# Reading a nanobody interface on a GntR family regulator, one substitution at a time

The target, a GntR family transcriptional regulator from Jiangella (possibly one domain of it): MEEEPPSPIEGPGYRWENLADLLAGQIEAGQIPPDAKLPSLRELSETYDVSLNTAKAAVKDLRERGLVVTWHGGGSYAIGPRTKERRDRRLQRPSEDPGDAAPGA

The starting binder, a 119-residue nanobody: QVQLVESGGGLVQAGGSLRLSCAASGITSSIFSNGWYRQAPGKERELVAGISSDGGSTYYADSVKGRFTISRDNAKNTVYLQMNSLKPEDTAVYYCAALLRLNLDENYWGQGTQVTVSS

In silico complex, binder last:
């Protein structure tokens, strides 16, 4: 049986964990600067030869670690002063989410 | 591939200024972010400033905040580090680095440029 091509996220464990750890390391080191937009899920999927679901799982892990903030329709960003302030402001205004997305006219 | 060439290092008295330049060539559209690292003898290499490829996000280590400014000129594919109010503790080899979208797990490095700050 032919094996899949090598991936830069090789090693023990699941690919989504290895991808999350790679991105976490770059965010924590600052080489992915605070508030910088991460590559899109499609870019991550293509770059590391993983499924979109695998890329999504990696980014979800980064959100759960507090390293990334994801905006509706706007992508995922490394935590920093601007994204932290915007996230905190959204949590203080919950009325904008419920009831404003009325279907139809 | 990306190639990085630093310039601008040298000897300067404490309180002085230097501007480092990092010219990038090759497939520069693949750059996700740039950084300036430094390594003093007997110490680990540390990131002192970083910048996203669009210039909209920056990082500074606490030890250089307010004294160093990273910037980029995308028309020249060049990243700069303006270093003001230099201290002897800033003495190190300074390395330009690039993180590529296709390989986010390691930097591409320049050869380094020596900065020496005399008291």

Both chains are numbered sequentially as shown, so the nanobody positions do not follow an antibody numbering scheme. GntR family proteins are bacterial regulators that typically bind DNA through a winged helix-turn-helix domain. All structures and binding outcomes here are computational estimates drawn from predicted interfaces; none has been measured.

## The site on the target

The modelled site joins a loop to neighbouring helices. The loop runs from the target's G30 through P33, P34, D35 and A36 towards P39, with Q31 near its start. The helices contribute L22, Q26, Y48 and R82.

In the starting pose, all three CDRs take part. In CDR1, the binder's F32 lies against the target's I32, K37, L38 and P39, while the S33 side chain hydrogen-bonds to the backbone of Q31. In CDR2, the S57 side chain bonds to the backbone of D35 and A36, the G56 backbone bonds to R82, and Y59 touches G30 and P34. In CDR3, L99 meets Q26 and Q31, D105 meets L22, and L104 touches P39 while its backbone bonds to Q26 and Y48. Two framework residues help: Y37 bonds to Q31, and L47 rests on G30.

## CDR3 and its neighbours in CDR1 and CDR2

The first mutant is Y59T/R101L/L102Y. Placed in the starting design, it is predicted to shift binding to the target unfavorably. Before the change, the binder's Y59 sits on the target's G30 and P34, while R101 and L102 only graze the helix around T47. Afterwards, none of the three new side chains is placed reliably. The aromatic contact of Y59 is the clearest thing at risk, but the three substitutions arrive together and cannot be told apart. The starting design remains the current lead.

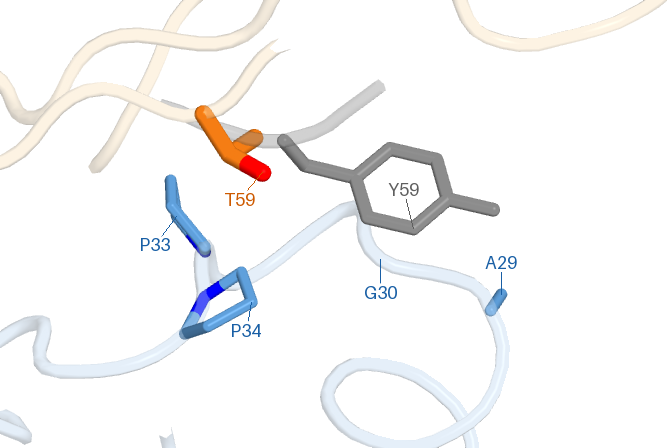
Close-up of Y59T, with the old side chain in gray, the new one in orange and the target's A29, G30, P33 and P34 in blue. These views use one predicted model apiece and draw its polar contacts as dashes; the text goes by what most predictions agree on, which may be fewer bonds.

Next comes S52H/A98T/L99P. This variant behaves as a compromised binder in the computed ranking. In the lead, S52 lies near the target's P33, A98 has no steady partner, and L99 rests on Q26 and Q31. The mutant has no trustworthy placement for any of them. Proline is smaller than leucine and restricts the backbone, which may cost the contact at 99, though the other two substitutions could share the blame. The starting design is kept.

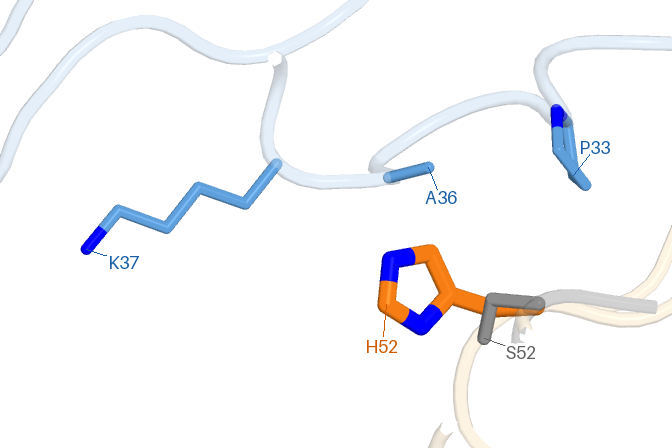
Close-up of S52H laid onto the earlier design's pose, near the target's P33, A36 and K37.

The third mutant is F32V/R101L/L102Y. Owing to these substitutions, the complex is predicted to strengthen by a large margin. The binder's V32 keeps only light contact with the target's I32 and P39, less than F32 had. CDR3 gains more: L101 now lies against P39 and T47, and its backbone bonds to Y48. Y102 comes near P8, T47 and Y48, and L104 trades its contact with P39 for L22 and L23. A plausible reason is that leucine, uncharged and hydrophobic, suits P39 better than arginine does. The R101L/L102Y pair is not sufficient by itself, since it also appears in the first mutant. This triple mutant becomes the current lead.

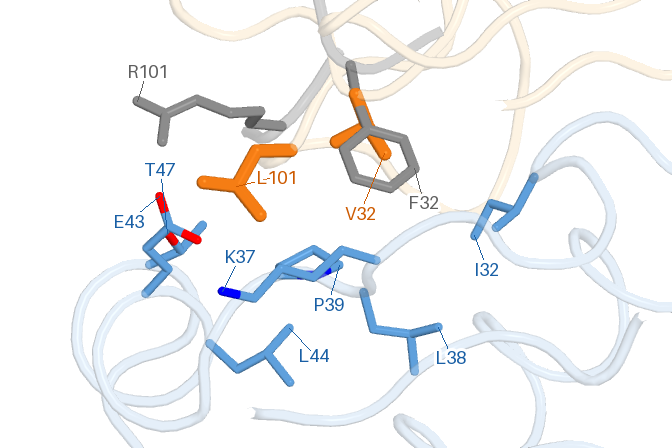
Close-up of R101L and F32V, with the target's I32, K37, L38, P39, E43, L44 and T47.

## The Q31 loop and the helix leucines

S33G, when placed in the current lead, is predicted to shift binding strongly in the unfavorable direction. The S33 side chain hydrogen-bonds to the target's Q31, both to its backbone and to the residue's side chain. G33 has no side chain to offer and merely brushes Q31. The backbone bond from L104 to Y48 disappears too. With only one substitution made, the predicted loss belongs to it, most likely through the missing hydroxyl. The lead is unchanged.

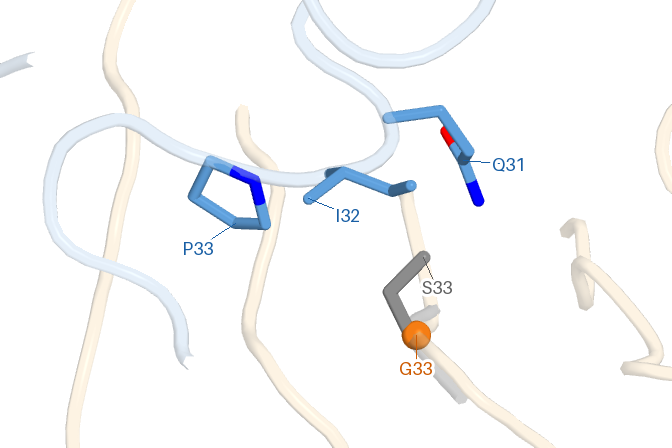
Close-up of S33G beside the target's Q31, I32 and P33.

The variant L101R/D105G behaves as a severely compromised binder, according to the prediction. In the lead, L101 touches the target's P39 and T47 and bonds through its backbone to Y48, while D105 rests on P8. Neither replacement settles into a dependable position. R101 restores a charge where a hydrophobic side chain had been making contact, which probably hurts, but the share due to D105G is unknown. The lead stands.

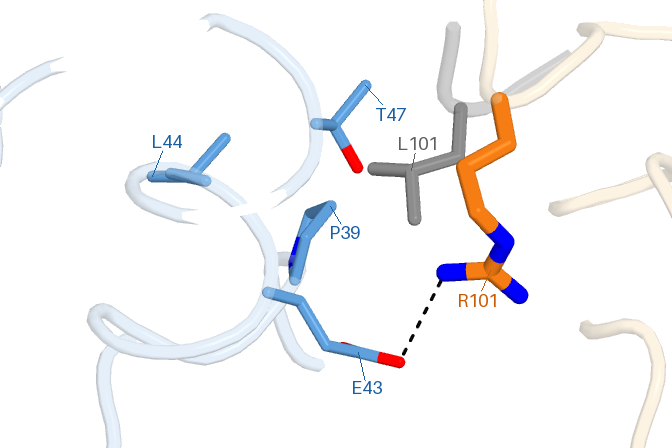
Close-up of L101R, with the target's P39, E43, L44 and T47.

Owing to L99R/L104I, the complex is predicted to weaken greatly. The binder's L99 lies on the target's Q26, Q31 and I32. L104 covers L22, L23 and Y48, with backbone bonds to Q26 and Y48. All of this goes undefined in the mutant. Isoleucine is still hydrophobic, so the charge brought by R99 is the more obvious suspect, yet the pair does not isolate either change. The lead is retained.

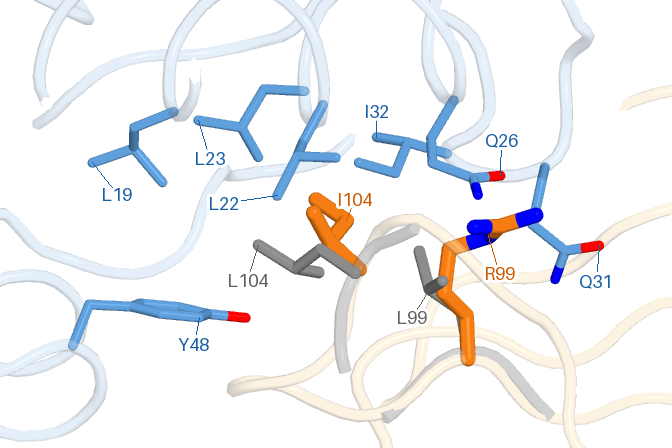
Close-up of L104I and L99R laid onto the earlier design's pose, around the target's L19, L22, L23, Q26, Q31, I32 and Y48.

G35E, when placed in the current lead, is predicted to shift binding far in the unfavorable direction. G35 is a CDR1 residue lying close to the target's Q31 without a strong contact. The model cannot position E35 with any assurance. Glutamate puts a large, charged side chain where there was none, and crowding is a reasonable inference. As a single substitution, it carries the whole predicted loss, and the lead does not change.

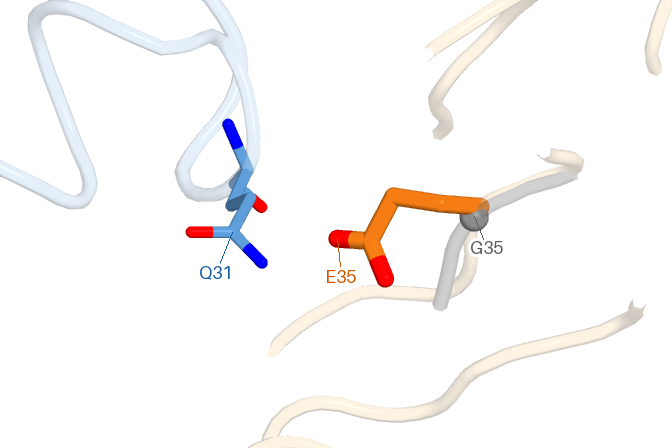
Close-up of G35E beside the target's Q31.

The variant G50Y/L104P behaves as a much poorer binder in the predictions. G50, in CDR2, sits near the target's P33, and L104 makes the contacts with L22, L23, Q26 and Y48 already described. Neither new residue has a reliable pose. Proline cannot donate a backbone hydrogen bond and is smaller than leucine, so position 104 may suffer on both counts, but the bulk of Y50 could matter as well. The lead is kept.

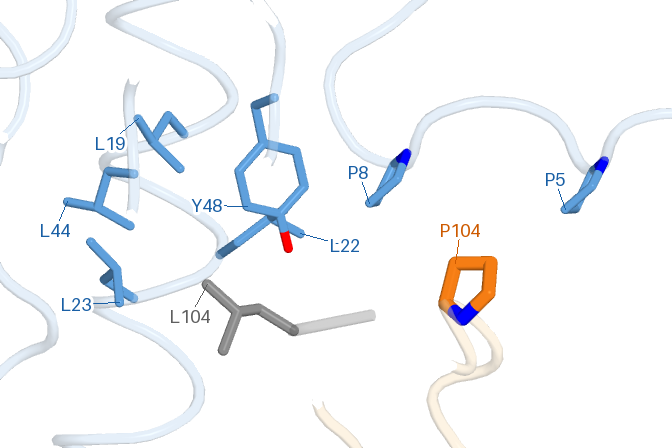
Close-up of L104P laid onto the earlier design's pose, near the target's P5, P8, L19, L22, L23, L44 and Y48.

Owing to S33N/S57N, the complex is predicted to weaken by a wide margin. These two serines both work through their side chains: S33 bonds to the target's Q31, and S57 bonds to the backbone of D35 and A36 while touching A36. The mutant shows neither asparagine in a dependable place. Asparagine is polar too, so its larger size is the likelier problem, though which position suffers more is unresolved. The lead stays put.

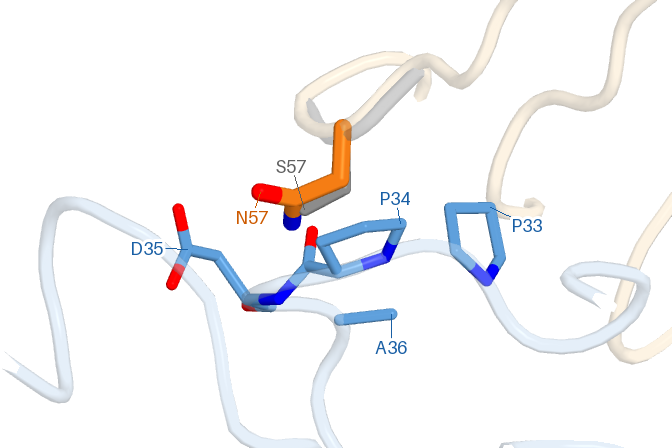
Close-up of S57N laid onto the earlier design's pose, beside the target's P33, P34, D35 and A36.

G50R/L104N, when placed in the current lead, is predicted to shift binding very unfavorably. G50 again starts near the target's P33, and L104 starts among L22, L23 and Y48. The contacts of both are lost from any confident model. A polar asparagine is a poor match for two leucines, which may explain part of the result; the large, charged R50 may explain the rest. The lead is unchanged.

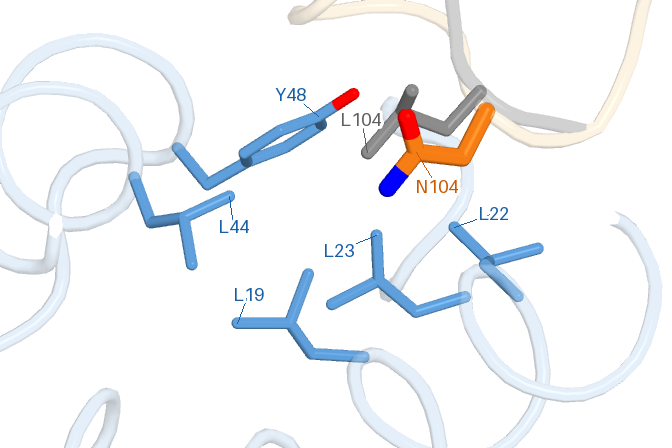
Close-up of L104N laid onto the earlier design's pose, with the target's L19, L22, L23, L44 and Y48.

## The floor of CDR1 and CDR2

The variant N34V behaves as an improved binder in the computed comparison. Residue 34 lies lightly against the target's Q31 both before and after, so its own contact hardly changes. The visible difference is next door, where the S33 backbone gains a hydrogen bond to Q31. That extra bond may account for the predicted gain. N34V is carried forward and joins F32V/R101L/L102Y in the current lead.

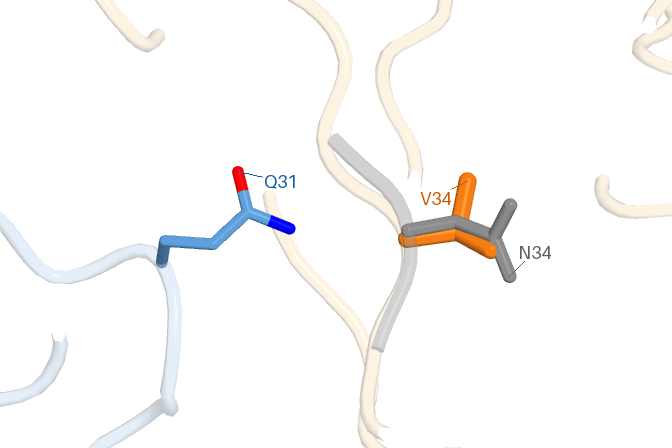
Close-up of N34V beside the target's Q31.

Owing to I51N/S52G, the complex is predicted to weaken heavily. Residue 51 stays near the target's P33, and residue 52 keeps A36 but loses P33. The larger changes lie elsewhere: the S33 backbone bond to Q31, the G56 backbone bond to R82 and the S57 side-chain bond to the A36 backbone all vanish. V32's new contact with the target's I32 does not make up for them. The lost hydrogen bonds probably drive the result, but the two substitutions are not separated. The lead remains.

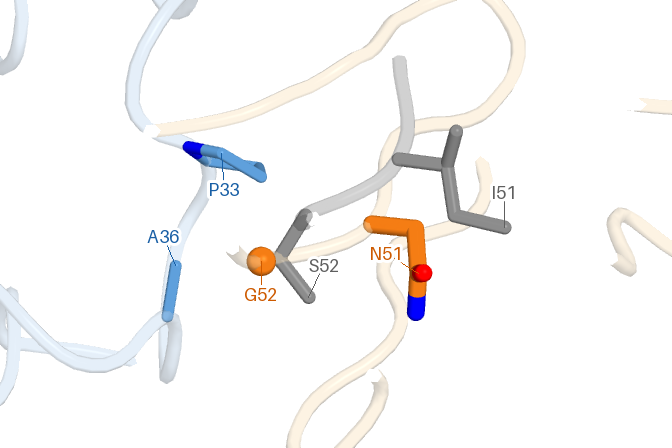
Close-up of S52G and I51N, near the target's P33 and A36.

## The CDR3 flank beside P8 and L22

D105T, when placed in the current lead, is predicted to shift binding unfavorably. Aspartate and threonine both touch the target's P8 and L22, and no other contact changes. The modelled contacts therefore do not explain the drop. The lead keeps D105.

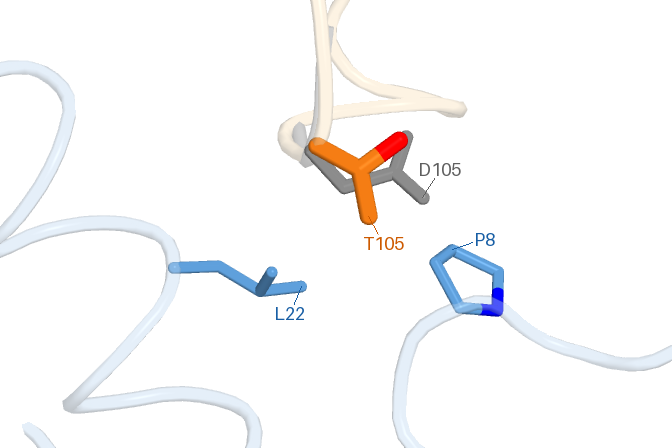
Close-up of D105T against the target's P8 and L22.

The variant L99E behaves as a badly compromised binder by prediction. L99 rests on the target's Q26, Q31 and I32, and E99 has no dependable placement there. An acidic side chain replaces a hydrophobic one, and the loss of that hydrophobic contact is the likely reason. Here position 99 is changed alone, so the predicted penalty is its own. The lead is retained.

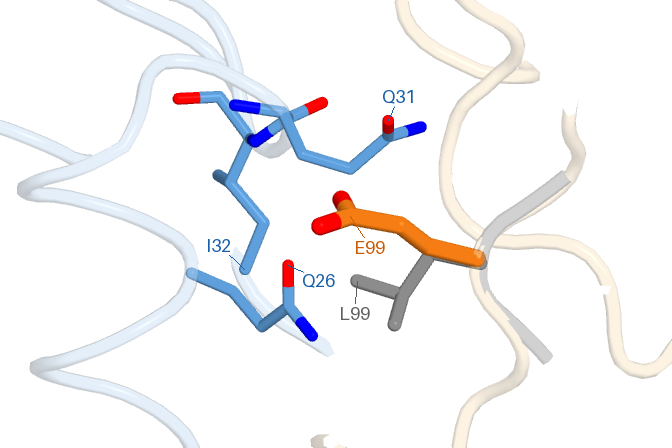
Close-up of L99E laid onto the earlier design's pose, by the target's Q26, Q31 and I32.

Owing to Y59T/D105K, the complex is predicted to strengthen. The binder's T59 touches the target's P33 and P34 just as Y59 does, and K105 touches P8 and L22 just as D105 does. The contact pattern gives no reason for the gain, and the pair does not show which substitution supplies it. Both are carried forward into the current lead.

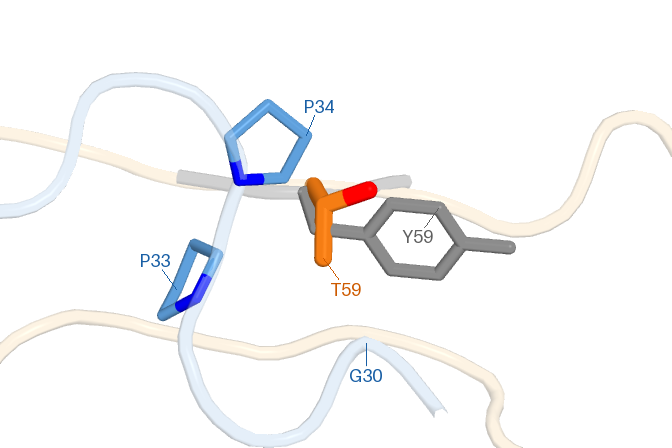
Close-up of Y59T near the target's G30, P33 and P34.

## The Q31 and R82 contacts

V34L, when placed in the current lead, is predicted to leave binding to the target about where it was. L34 still lies lightly on the target's Q31. Around it, the S33 backbone bond to Q31 is lost, while V32 gains contact with the target's I32 and the Y102 backbone gains a bond to Y48. These changes may offset one another. The lead keeps V34.

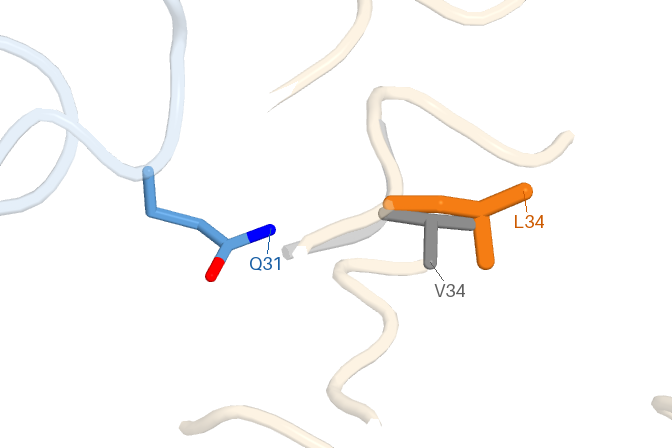
Close-up of V34L beside the target's Q31.

The variant G56A behaves as a binder roughly equivalent to the current lead, on the computed ranking. The interaction here is a hydrogen bond from the backbone of residue 56 to the target's R82, and it survives the substitution. Alanine adds only a methyl group, which the site appears to tolerate. The lead keeps G56.

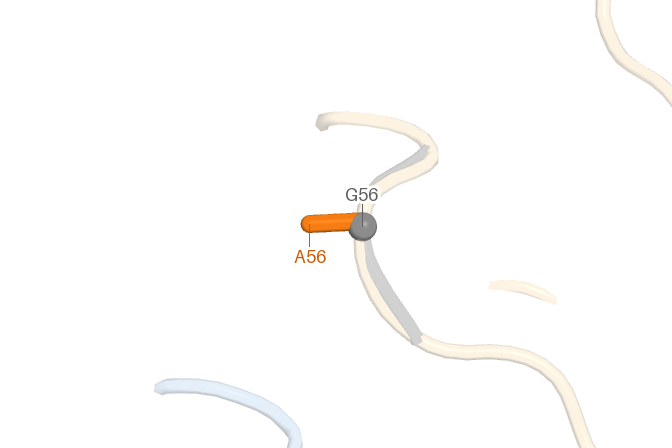
Close-up of G56A, where no target residue is close enough to be drawn.

Owing to S57G/L104S, the complex is predicted to weaken severely. S57 bonds to the backbone of the target's D35 and A36 and to R82; G57 is merely close to them. S104 grazes P8 and Q26 in place of L104's contacts with L22, L23 and Y48. Bonds to Q31 from S33 and Y37 are also lost, while S52 gains a contact with A36. Losing a hydroxyl at 57 and a hydrophobic side chain at 104 could each do harm, and the pair cannot rank them. The lead is not replaced.

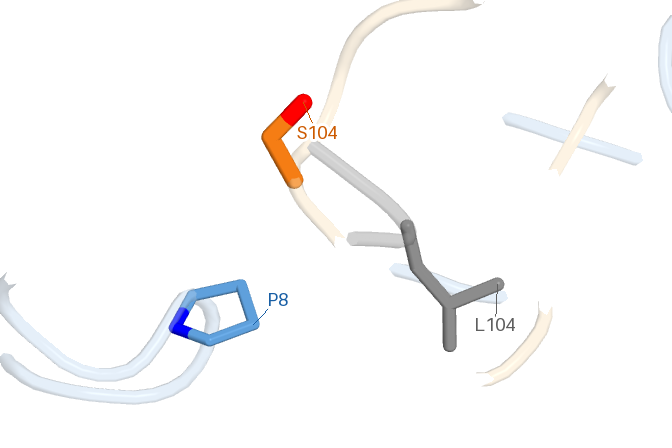
Close-up of L104S, with the old binder laid onto the new pose near the target's P8.

The best design overall is therefore the lead carrying F32V, N34V, Y59T, R101L, L102Y and D105K, predicted to bind far better than the starting nanobody: QVQLVESGGGLVQAGGSLRLSCAASGITSSIVSVGWYRQAPGKERELVAGISSDGGSTTYADSVKGRFTISRDNAKNTVYLQMNSLKPEDTAVYYCAALLLYNLKENYWGQGTQVTVSS

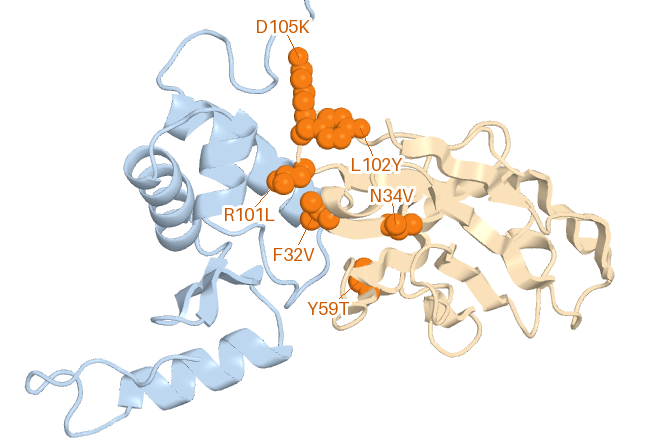
The whole final complex, with the target in pale blue, the binder in pale orange and the side chains that differ from the start as orange spheres.

## What this target wants from a binder

The predictions favor a hydrophobic CDR3 set against a few well-placed hydrogen bonds. Position 99 calls for leucine against the target's Q26, Q31 and I32: glutamate fails there alone, and arginine and proline fail in combinations. Position 104 appears to want leucine over L22, L23 and Y48. Isoleucine, proline, asparagine and serine all accompany predicted losses, though never as lone changes. Leucine at 101 suits P39 and T47 in the best design, but its benefit is never isolated.

The loop asks for small polar side chains. S33 should stay, because glycine alone costs the bonds to Q31 and asparagine fares badly alongside S57N. S57 looks valuable for reaching D35, A36 and R82, with the caution that both of its replacements were tested in pairs.

Close to the loop, size matters. G35 should not become glutamate, and bulky residues at G50 are suspect but unproven, since L104 changed each time. Position 56 accepts glycine or alanine, and position 34 favors valine over asparagine, with leucine about equal. I51 and S52 are best left alone on present evidence.

Position 105 is the least understood. Threonine is predicted to be worse than aspartate, while lysine is favored only together with Y59T, and the contacts explain neither result. Threonine at 59 is acceptable in that setting, but it also appears in the unfavorable first mutant, so its value seems to depend on its surroundings.